Engineer: Burying a polar group costs it the water around it, so a binder has to supply a partner in return. How does a nanobody manage that on a site where charges, amides and aromatic rings mingle across loops, strands and helices? The target is a DUF2845 domain-containing protein from an uncultured Desulfobacter species, possibly a single domain of it.

Target sequence: MRSYVNTYAFRCGDGKRNLASEGQHKYQILKDCGPPVSKEIVGVDESRGVYRIVEEWLYIINERGSKQMYLIKFDDKGIAVKIDWLGKQI

Starting nanobody: QVQLQESGGGLVQAGGSLRLSCAASGSTSGINNMGWYRQAPGKEREFVAGINRGGSPSYADSVKGRFTISRDNDTVYLQMNSLKPEDTAVYYCAAFLEISPEPIRVTRYWGQGTQVTVSS

A model of the two together, with the target as the first chain:
Amino acid sequence: MRSYVNTYAFRCGDGKRNLASEGQHKYQILKDCGPPVSKEIVGVDESRGVYRIVEEWLYIINERGSKQMYLIKFDDKGIAVKIDWLGKQI
Amino acid sequence: QVQLQESGGGLVQAGGSLRLSCAASGSTSGINNMGWYRQAPGKEREFVAGINRGGSPSYADSVKGRFTISRDNDTVYLQMNSLKPEDTAVYYCAAFLEISPEPIRVTRYWGQGTQVTVSS
Repeated sequence: MRSYVNTYAFRCGDGKRNLASEGQHKYQILKDCGPPVSKEIVGVDESRGVYRIVEEWLYIINERGSKQMYLIKFDDKGIAVKIDWLGKQI
Repeated sequence: QVQLQESGGGLVQAGGSLRLSCAASGSTSGINNMGWYRQAPGKEREFVAGINRGGSPSYADSVKGRFTISRDNDTVYLQMNSLKPEDTAVYYCAAFLEISPEPIRVTRYWGQGTQVTVSS
């Protein structure tokens, strides 16, 4: 019953109360964080035993007075399988 | 470290109801999002329902209107009504623990699963 440290997360929503994290469904993230600044559908083919990324969402989040960029990668079941912290927006 | 214990699974006839529970124990203060997933034999694990720390729920389309997720602190429940044979699966509780700030990192914990079998 153990899990591995996988990925980044970010706070979002009113008062930064919500957390977007790996393992969540895109419906929860949309409800908690609102719409991303951009969405991209990235080709749909099943990978041979590797995660199947089909959609990516970019969020820009104000954290401590600077804008931080996060990219959420969803599989074909709508599960966030990776969140990349892309650093500050320049 | 967090341990999740599911309960409430069983055998039920189509149209029936079950209520699943999942209690978190251990170092639970960092738990944020919780949810339920399921895995039928020969299939990949799929999202069923999720709930944030504030109690805001979300659902997969296949269960919307039939299942209700709820939460009392670090215990999460899944009320399953109008069950169908297609709902037969092992149901897993998940909890997402914040482990560091800036940027935030999380780890995911799974329960051992509880079997739900819906006969026609």

Analyst: The structures here are predictions, and every change in binding comes from a model that scores them. Numbering runs sequentially along each chain, without an antibody scheme. At the start, the binder's CDR3 lies along target residues that include Tyr8, Arg11 and Leu19. CDR2 meets the target's Gln28 and Asp32, with CDR1 and the framework adding contacts. Each variant is compared with the parent sequence, the best design up to that point.

Engineer: What does E98D do in CDR3?

Analyst: It scores below the parent sequence. The binder's Glu98 forms a salt bridge with the target's Arg11, whereas the variant has no reliable predicted placement. Aspartate keeps the charge but is one carbon shorter, which may matter in this background. Glu98 stays.

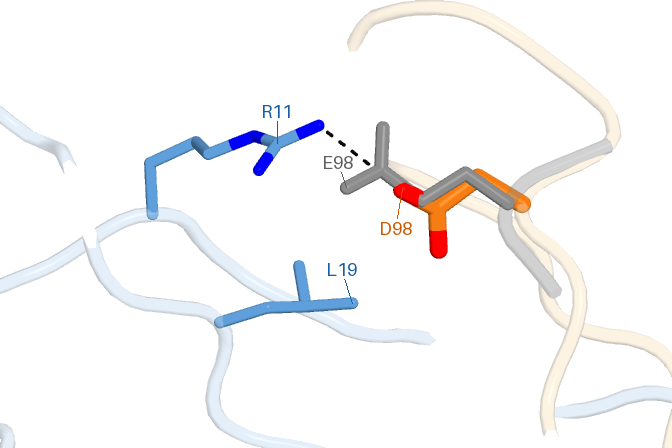
E98D beside the target's Arg11 and Leu19, with the old side chain gray, the new one orange and target residues blue. Each close-up shows one of several predicted models, with close polar atoms joined by dashes; the discussion ignores those that don't recur across predictions.

Engineer: And E102W, further along that loop?

Analyst: This variant scores above the parent sequence and replaces it. The binder's Glu102 pairs with the target's Arg64, while tryptophan packs against both Arg64 and the target's Trp85. A broad ring can cover an arginine's flat face and a neighboring aromatic, which plausibly outweighs the lost charge pair. Elsewhere, binder Tyr109 settles against target Arg2, and binder Glu44 loses its salt bridge to target Lys77.

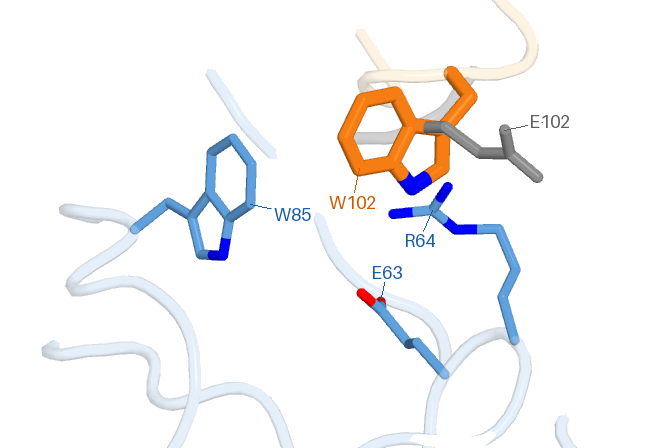
E102W with the target's Glu63, Arg64 and Trp85.

Engineer: What about E98D together with R108Q?

Analyst: The pair scores above the parent sequence, and both mutations carry forward. Binder Asp98 keeps the salt bridge to target Arg11. At binder position 108, a backbone hydrogen bond to target Ser3 remains, while another bond shifts from the backbone of target Gly23 to that of Glu22. CDR2 gives up some contacts with the target's Tyr27 and Gln28, and binder Glu44 ends up near the similarly charged target Asp76. Since E98D alone scores lower on the starting design, its effect seems to depend on context, but this variant cannot divide the credit.

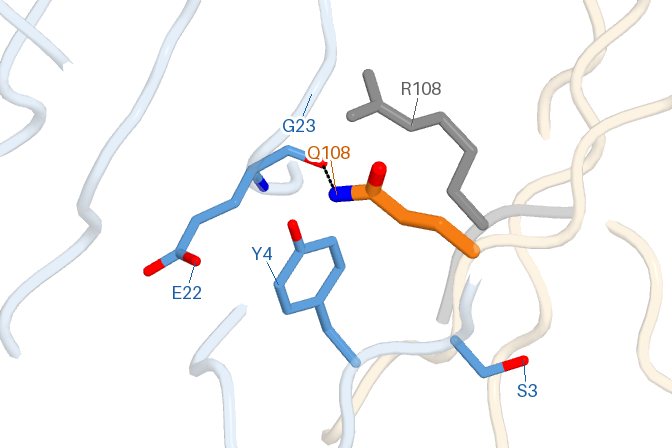
R108Q with the target's Ser3, Tyr4, Glu22 and Gly23.

Engineer: How do R105Y and Y109D fare together in CDR3?

Analyst: They score far below the parent sequence and are dropped. Binder Arg105 only grazes the target's Asn6 and Thr7, as binder Tyr109 does the target's Ser3. The variant cannot be placed with confidence. Such light contacts do not explain the loss, and neither mutation can be singled out.

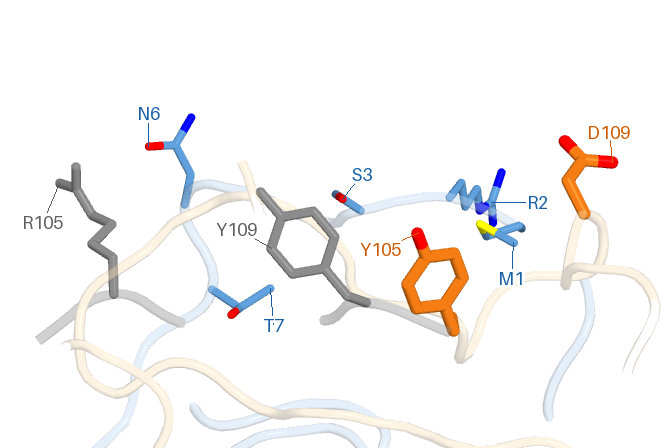
R105Y and Y109D, laid onto the earlier pose, near the target's Arg2, Ser3, Asn6 and Thr7.

Engineer: What happens with S100G, also in CDR3?

Analyst: It scores above the parent sequence, so Gly100 is kept. The binder's serine has no lasting target contact, and glycine merely brushes target Arg11. Nearby, though, binder Asp98 now packs against target Leu19, and binder Trp102 gains a hydrogen bond to target Tyr70. Glycine allows backbone angles that other residues resist, so it may let its neighbors seat themselves better.

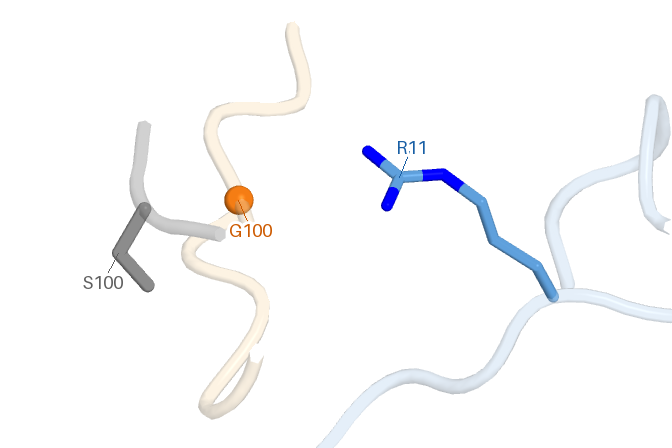
S100G near the target's Arg11.

Engineer: And Q108R, restoring the original residue there?

Analyst: That scores far below the parent sequence, which keeps Gln108. The binder's glutamine hydrogen-bonds to the backbone of target Glu22, and with arginine no dependable binding arrangement emerges. The smaller, neutral amide appears to suit the present loop. Arginine is accommodated in the earlier designs with Glu98, so the preference may be tied to Asp98.

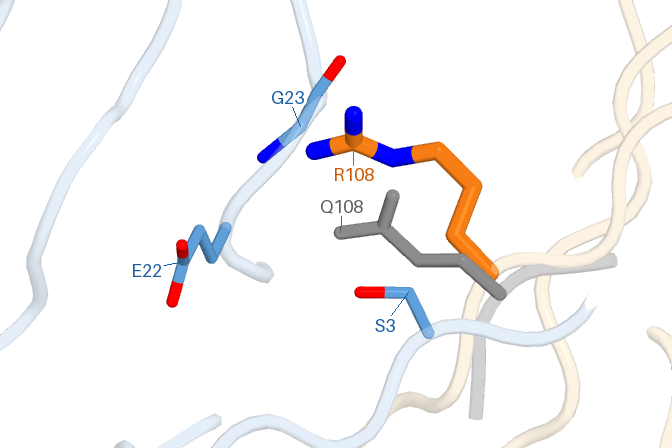
Q108R, laid onto the earlier pose, with the target's Ser3, Glu22 and Gly23.

Engineer: In CDR1, what does N33Q do?

Analyst: The variant scores far below the parent sequence and is set aside. Binder Asn33 hydrogen-bonds to the target's Gln24 and Leu19 backbone. Glutamine loses those bonds and simply rests against the target's Gln24 and Gln28. New hydrogen bonds from binder Asn32 to the target's Arg17 backbone and binder Ser58 to target Gln28 do not compensate. The extra carbon probably carries the amide past its partners.

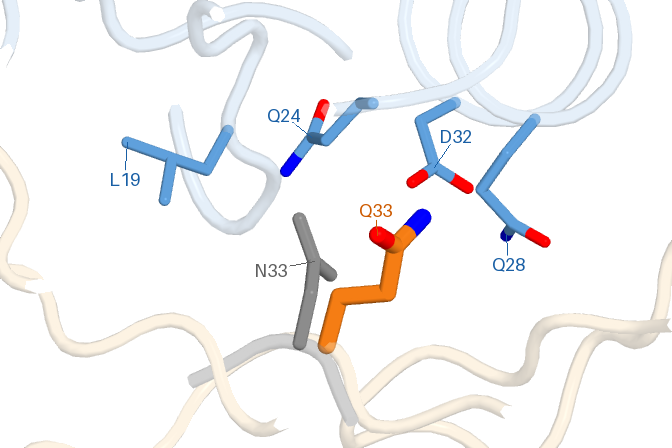
N33Q among the target's Leu19, Gln24, Gln28 and Asp32.

Engineer: What about R105K with Q108R?

Analyst: Together they score far below the parent sequence, and neither is retained. Binder Arg105 has no persistent target contact here, while binder Gln108 holds the backbone of target Glu22. The variant's position on the target is unresolved. Q108R alone already produces a large drop, so this says little about lysine at 105.

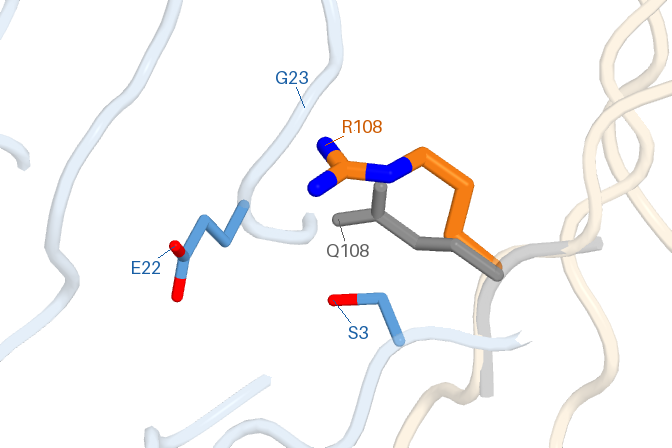
Q108R, laid onto the earlier pose, beside the target's Ser3, Glu22 and Gly23.

Engineer: How does F96L combine with G100S in CDR3?

Analyst: The combination scores far below the parent sequence, which stands. Binder Phe96 lies against target Gly23, where the absence of a side chain lets a flat ring approach the backbone. Leucine contacts target Gln24 instead, and binder Ser100 gives up glycine's faint touch on target Arg11. Binder Trp102 loses the target's Arg64 and Tyr70, and binder Asn33 loses its bond to target Leu19, although CDR2 regains some contacts. Either mutation could contribute, and serine at 100 has already scored lower than glycine.

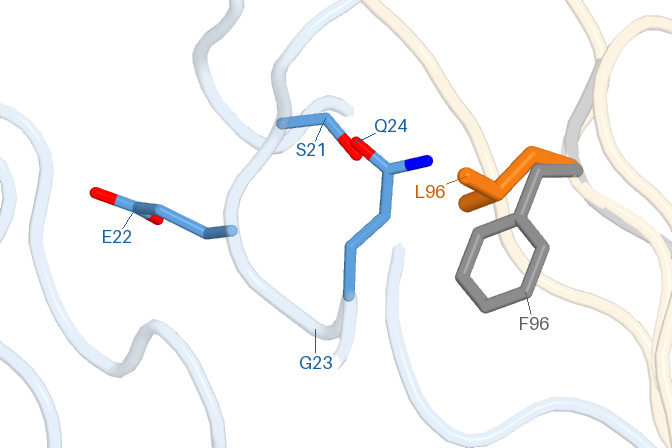
F96L with the target's Ser21, Glu22, Gly23 and Gln24.

Engineer: And V106L, in the same loop?

Analyst: It scores far below the parent sequence, so valine remains. Binder Val106 nestles against the target's Leu19 and Ser21, whereas leucine packs against target Glu22. Added contacts from the binder's Asn32, Phe96 and Asp98 do not make up the difference. The spot seems sized for a compact hydrophobic group, with the longer one displaced toward a charged neighbor.

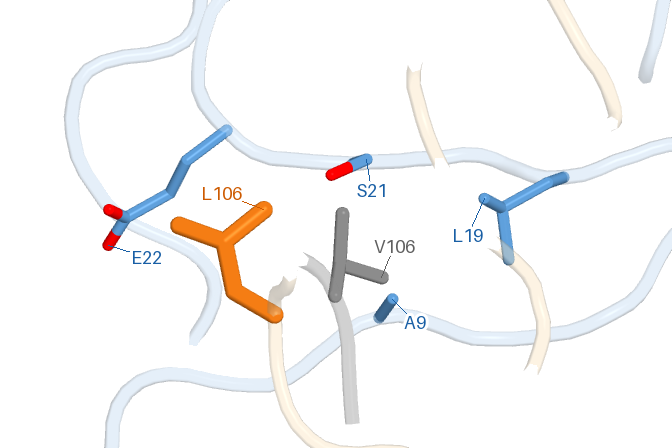
V106L with the target's Ala9, Leu19, Ser21 and Glu22.

Engineer: What does Q108P do?

Analyst: Proline scores far below the parent sequence and is not adopted. The hydrogen bond from binder Gln108 to the target's Glu22 backbone gives way to a glancing contact. Proline has no hydrogen-bond donor and restricts the backbone, which may explain the wider shifts. Binder Ile104 loses target Phe10 and binder Val106 loses target Leu19, while binder Trp102 and Arg45 pick up other packing.

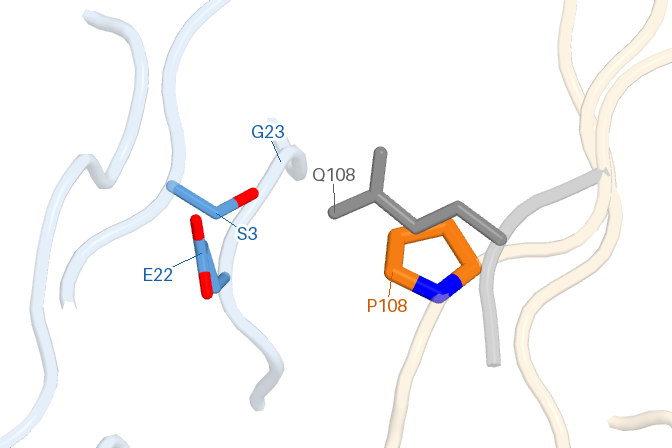
Q108P with the target's Ser3, Glu22 and Gly23.

Engineer: Over in CDR2, what about Y59L?

Analyst: This one scores far below the parent sequence, and tyrosine stays. Binder Tyr59 only skims target Tyr27, and leucine makes no consistent contact. That small difference does not account for the drop, though the ring might support the nanobody's own structure.

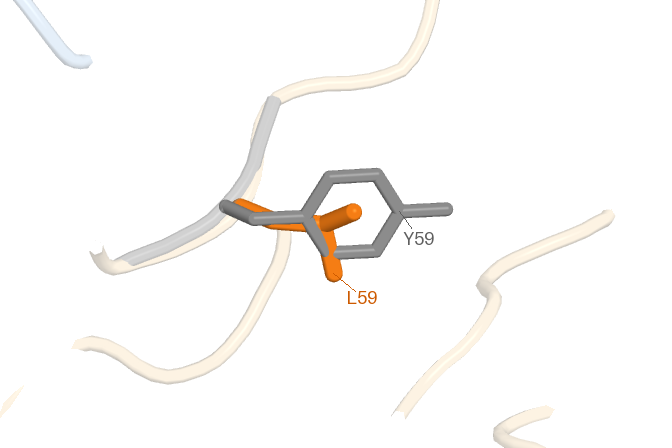
Y59L, with the old binder laid onto the new pose and no target residue close enough to draw.

Engineer: And G50Y in CDR2?

Analyst: It scores far below the parent sequence and goes no further. Binder Gly50 sits just within reach of target Gln28, and the tyrosine variant yields no trustworthy complex. There may be too little room for a large ring between the proteins.

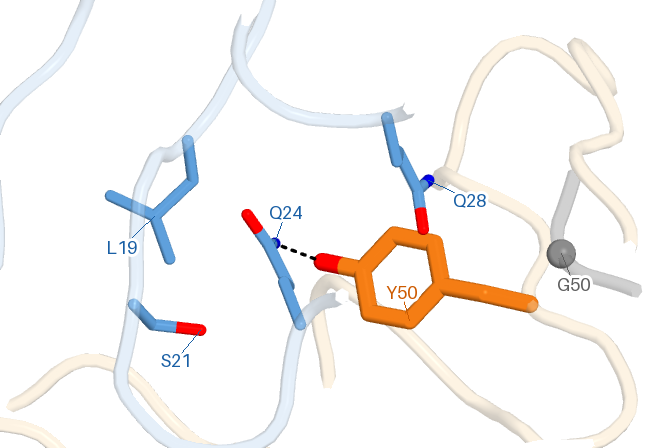
G50Y with the target's Leu19, Ser21, Gln24 and Gln28.

Engineer: How do L97Q and Q108R do as a pair in CDR3?

Analyst: They score far below the parent sequence, leaving it unchanged. Binder Leu97 has no regular target partner, while Q108R removes the glutamine that bonds to the target's Glu22 backbone. No convincing placement is predicted. That matches Q108R alone, so the effect of L97Q remains unknown.

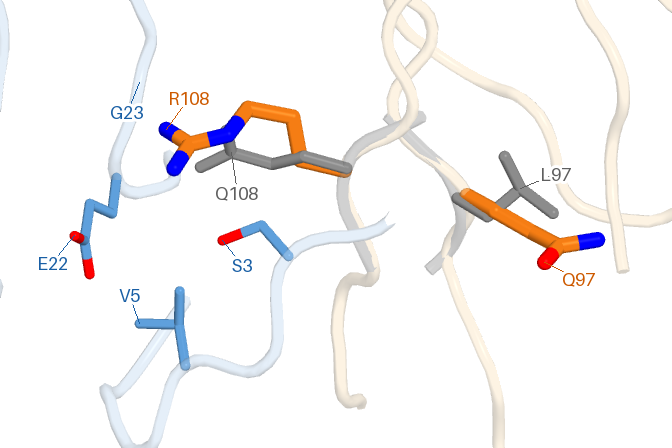
Q108R and L97Q, laid onto the earlier pose, near the target's Ser3, Val5, Glu22 and Gly23.

Engineer: What about T107V in that loop?

Analyst: Valine scores far below the parent sequence, and threonine is kept. Binder Thr107 lightly touches the target's Arg2 and Ser3, and the variant has no assured fit. The side chains have nearly the same shape, so the hydroxyl may matter, but the contacts do not show why.

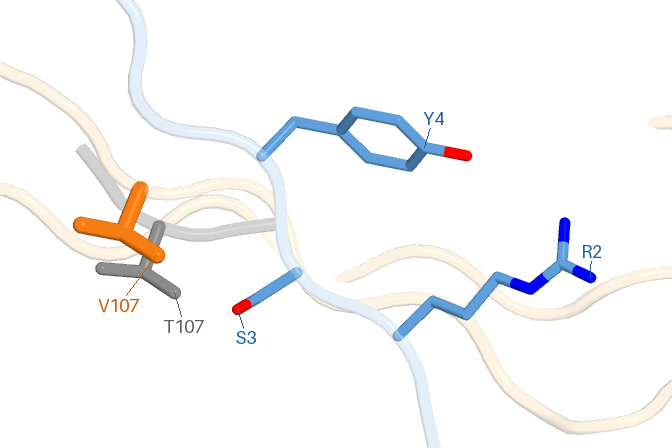
T107V with the target's Arg2, Ser3 and Tyr4.

Engineer: What does N52Y do in CDR2?

Analyst: The variant scores far below the parent sequence and is discarded. Binder Asn52 both packs against and hydrogen-bonds to target Asp32. With tyrosine, the predicted docking becomes uncertain. A short amide can donate to a nearby carboxylate, whereas tyrosine probably crowds the spot and holds its hydroxyl too far out.

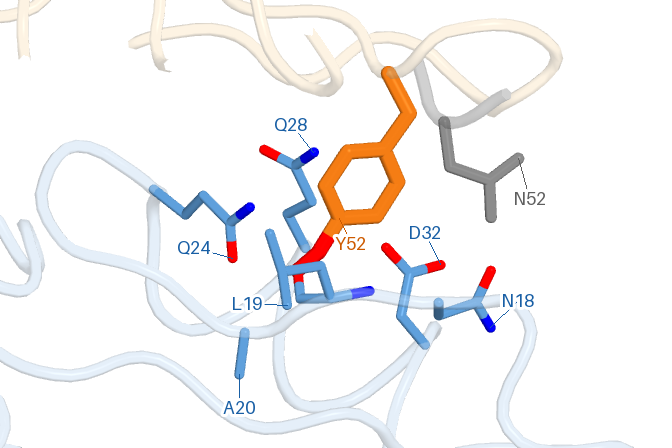
N52Y with the target's Asn18, Leu19, Gln28 and Asp32.

Engineer: And W102E, returning that position to glutamate?

Analyst: It scores far below the parent sequence, so Trp102 stays. The binder's tryptophan packs against the target's Arg64 and Trp85 and hydrogen-bonds to its Tyr70. With glutamate, no credible complex is predicted. Both directions of this swap favor the ring, suggesting that covering this patch is worth more than pairing with its charge.

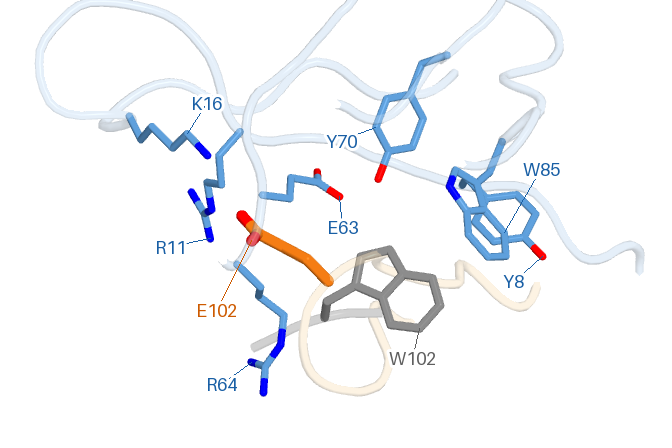
W102E with the target's Glu63, Arg64, Tyr70 and Trp85.

Engineer: Which design comes out best overall?

Analyst: The one carrying E98D, S100G, E102W and R108Q, all in CDR3. It scores far above the start, although its predicted interface is only moderately confident.

Final nanobody: QVQLQESGGGLVQAGGSLRLSCAASGSTSGINNMGWYRQAPGKEREFVAGINRGGSPSYADSVKGRFTISRDNDTVYLQMNSLKPEDTAVYYCAAFLDIGPWPIRVTQYWGQGTQVTVSS

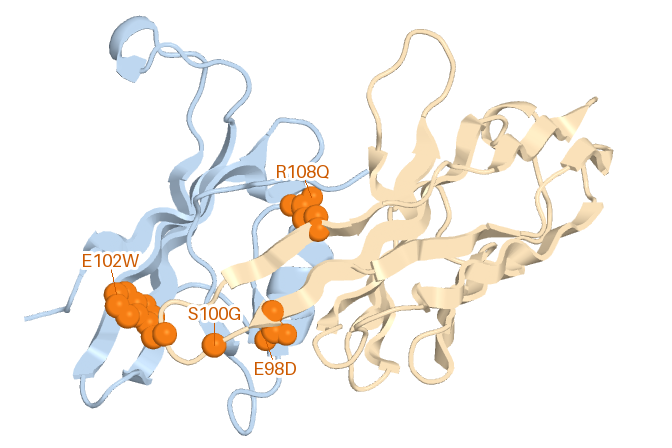
The final complex, with the target pale blue, the binder pale orange and side chains that differ from the start as orange spheres.

Engineer: So what does this target want from a binder?

Analyst: The predictions favor tryptophan at binder position 102 against the target's Arg64, Tyr70 and Trp85, glycine at 100, and an acid at 98 facing target Arg11. Aspartate serves there in designs that also carry Gln108, which bonds to the target's Glu22 backbone. They also favor compact valine at 106 against the target's Leu19 and Ser21, and short asparagines at 33 and 52 for the target's Gln24 and Asp32.

The modelled interface further rests on binder Ile104 against the target's Ala9, Phe10 and Arg11, binder Phe96 on target Gly23, and framework contacts from Tyr37, Phe47 and Asp61, though none of these is tested alone.

The predictions argue against longer side chains at binder positions 33 and 106, tyrosine at 50 or 52, glutamate at 102, and proline or arginine at 108 alongside Asp98. They also favor keeping the binder's Tyr59 and Thr107, however little those touch the target.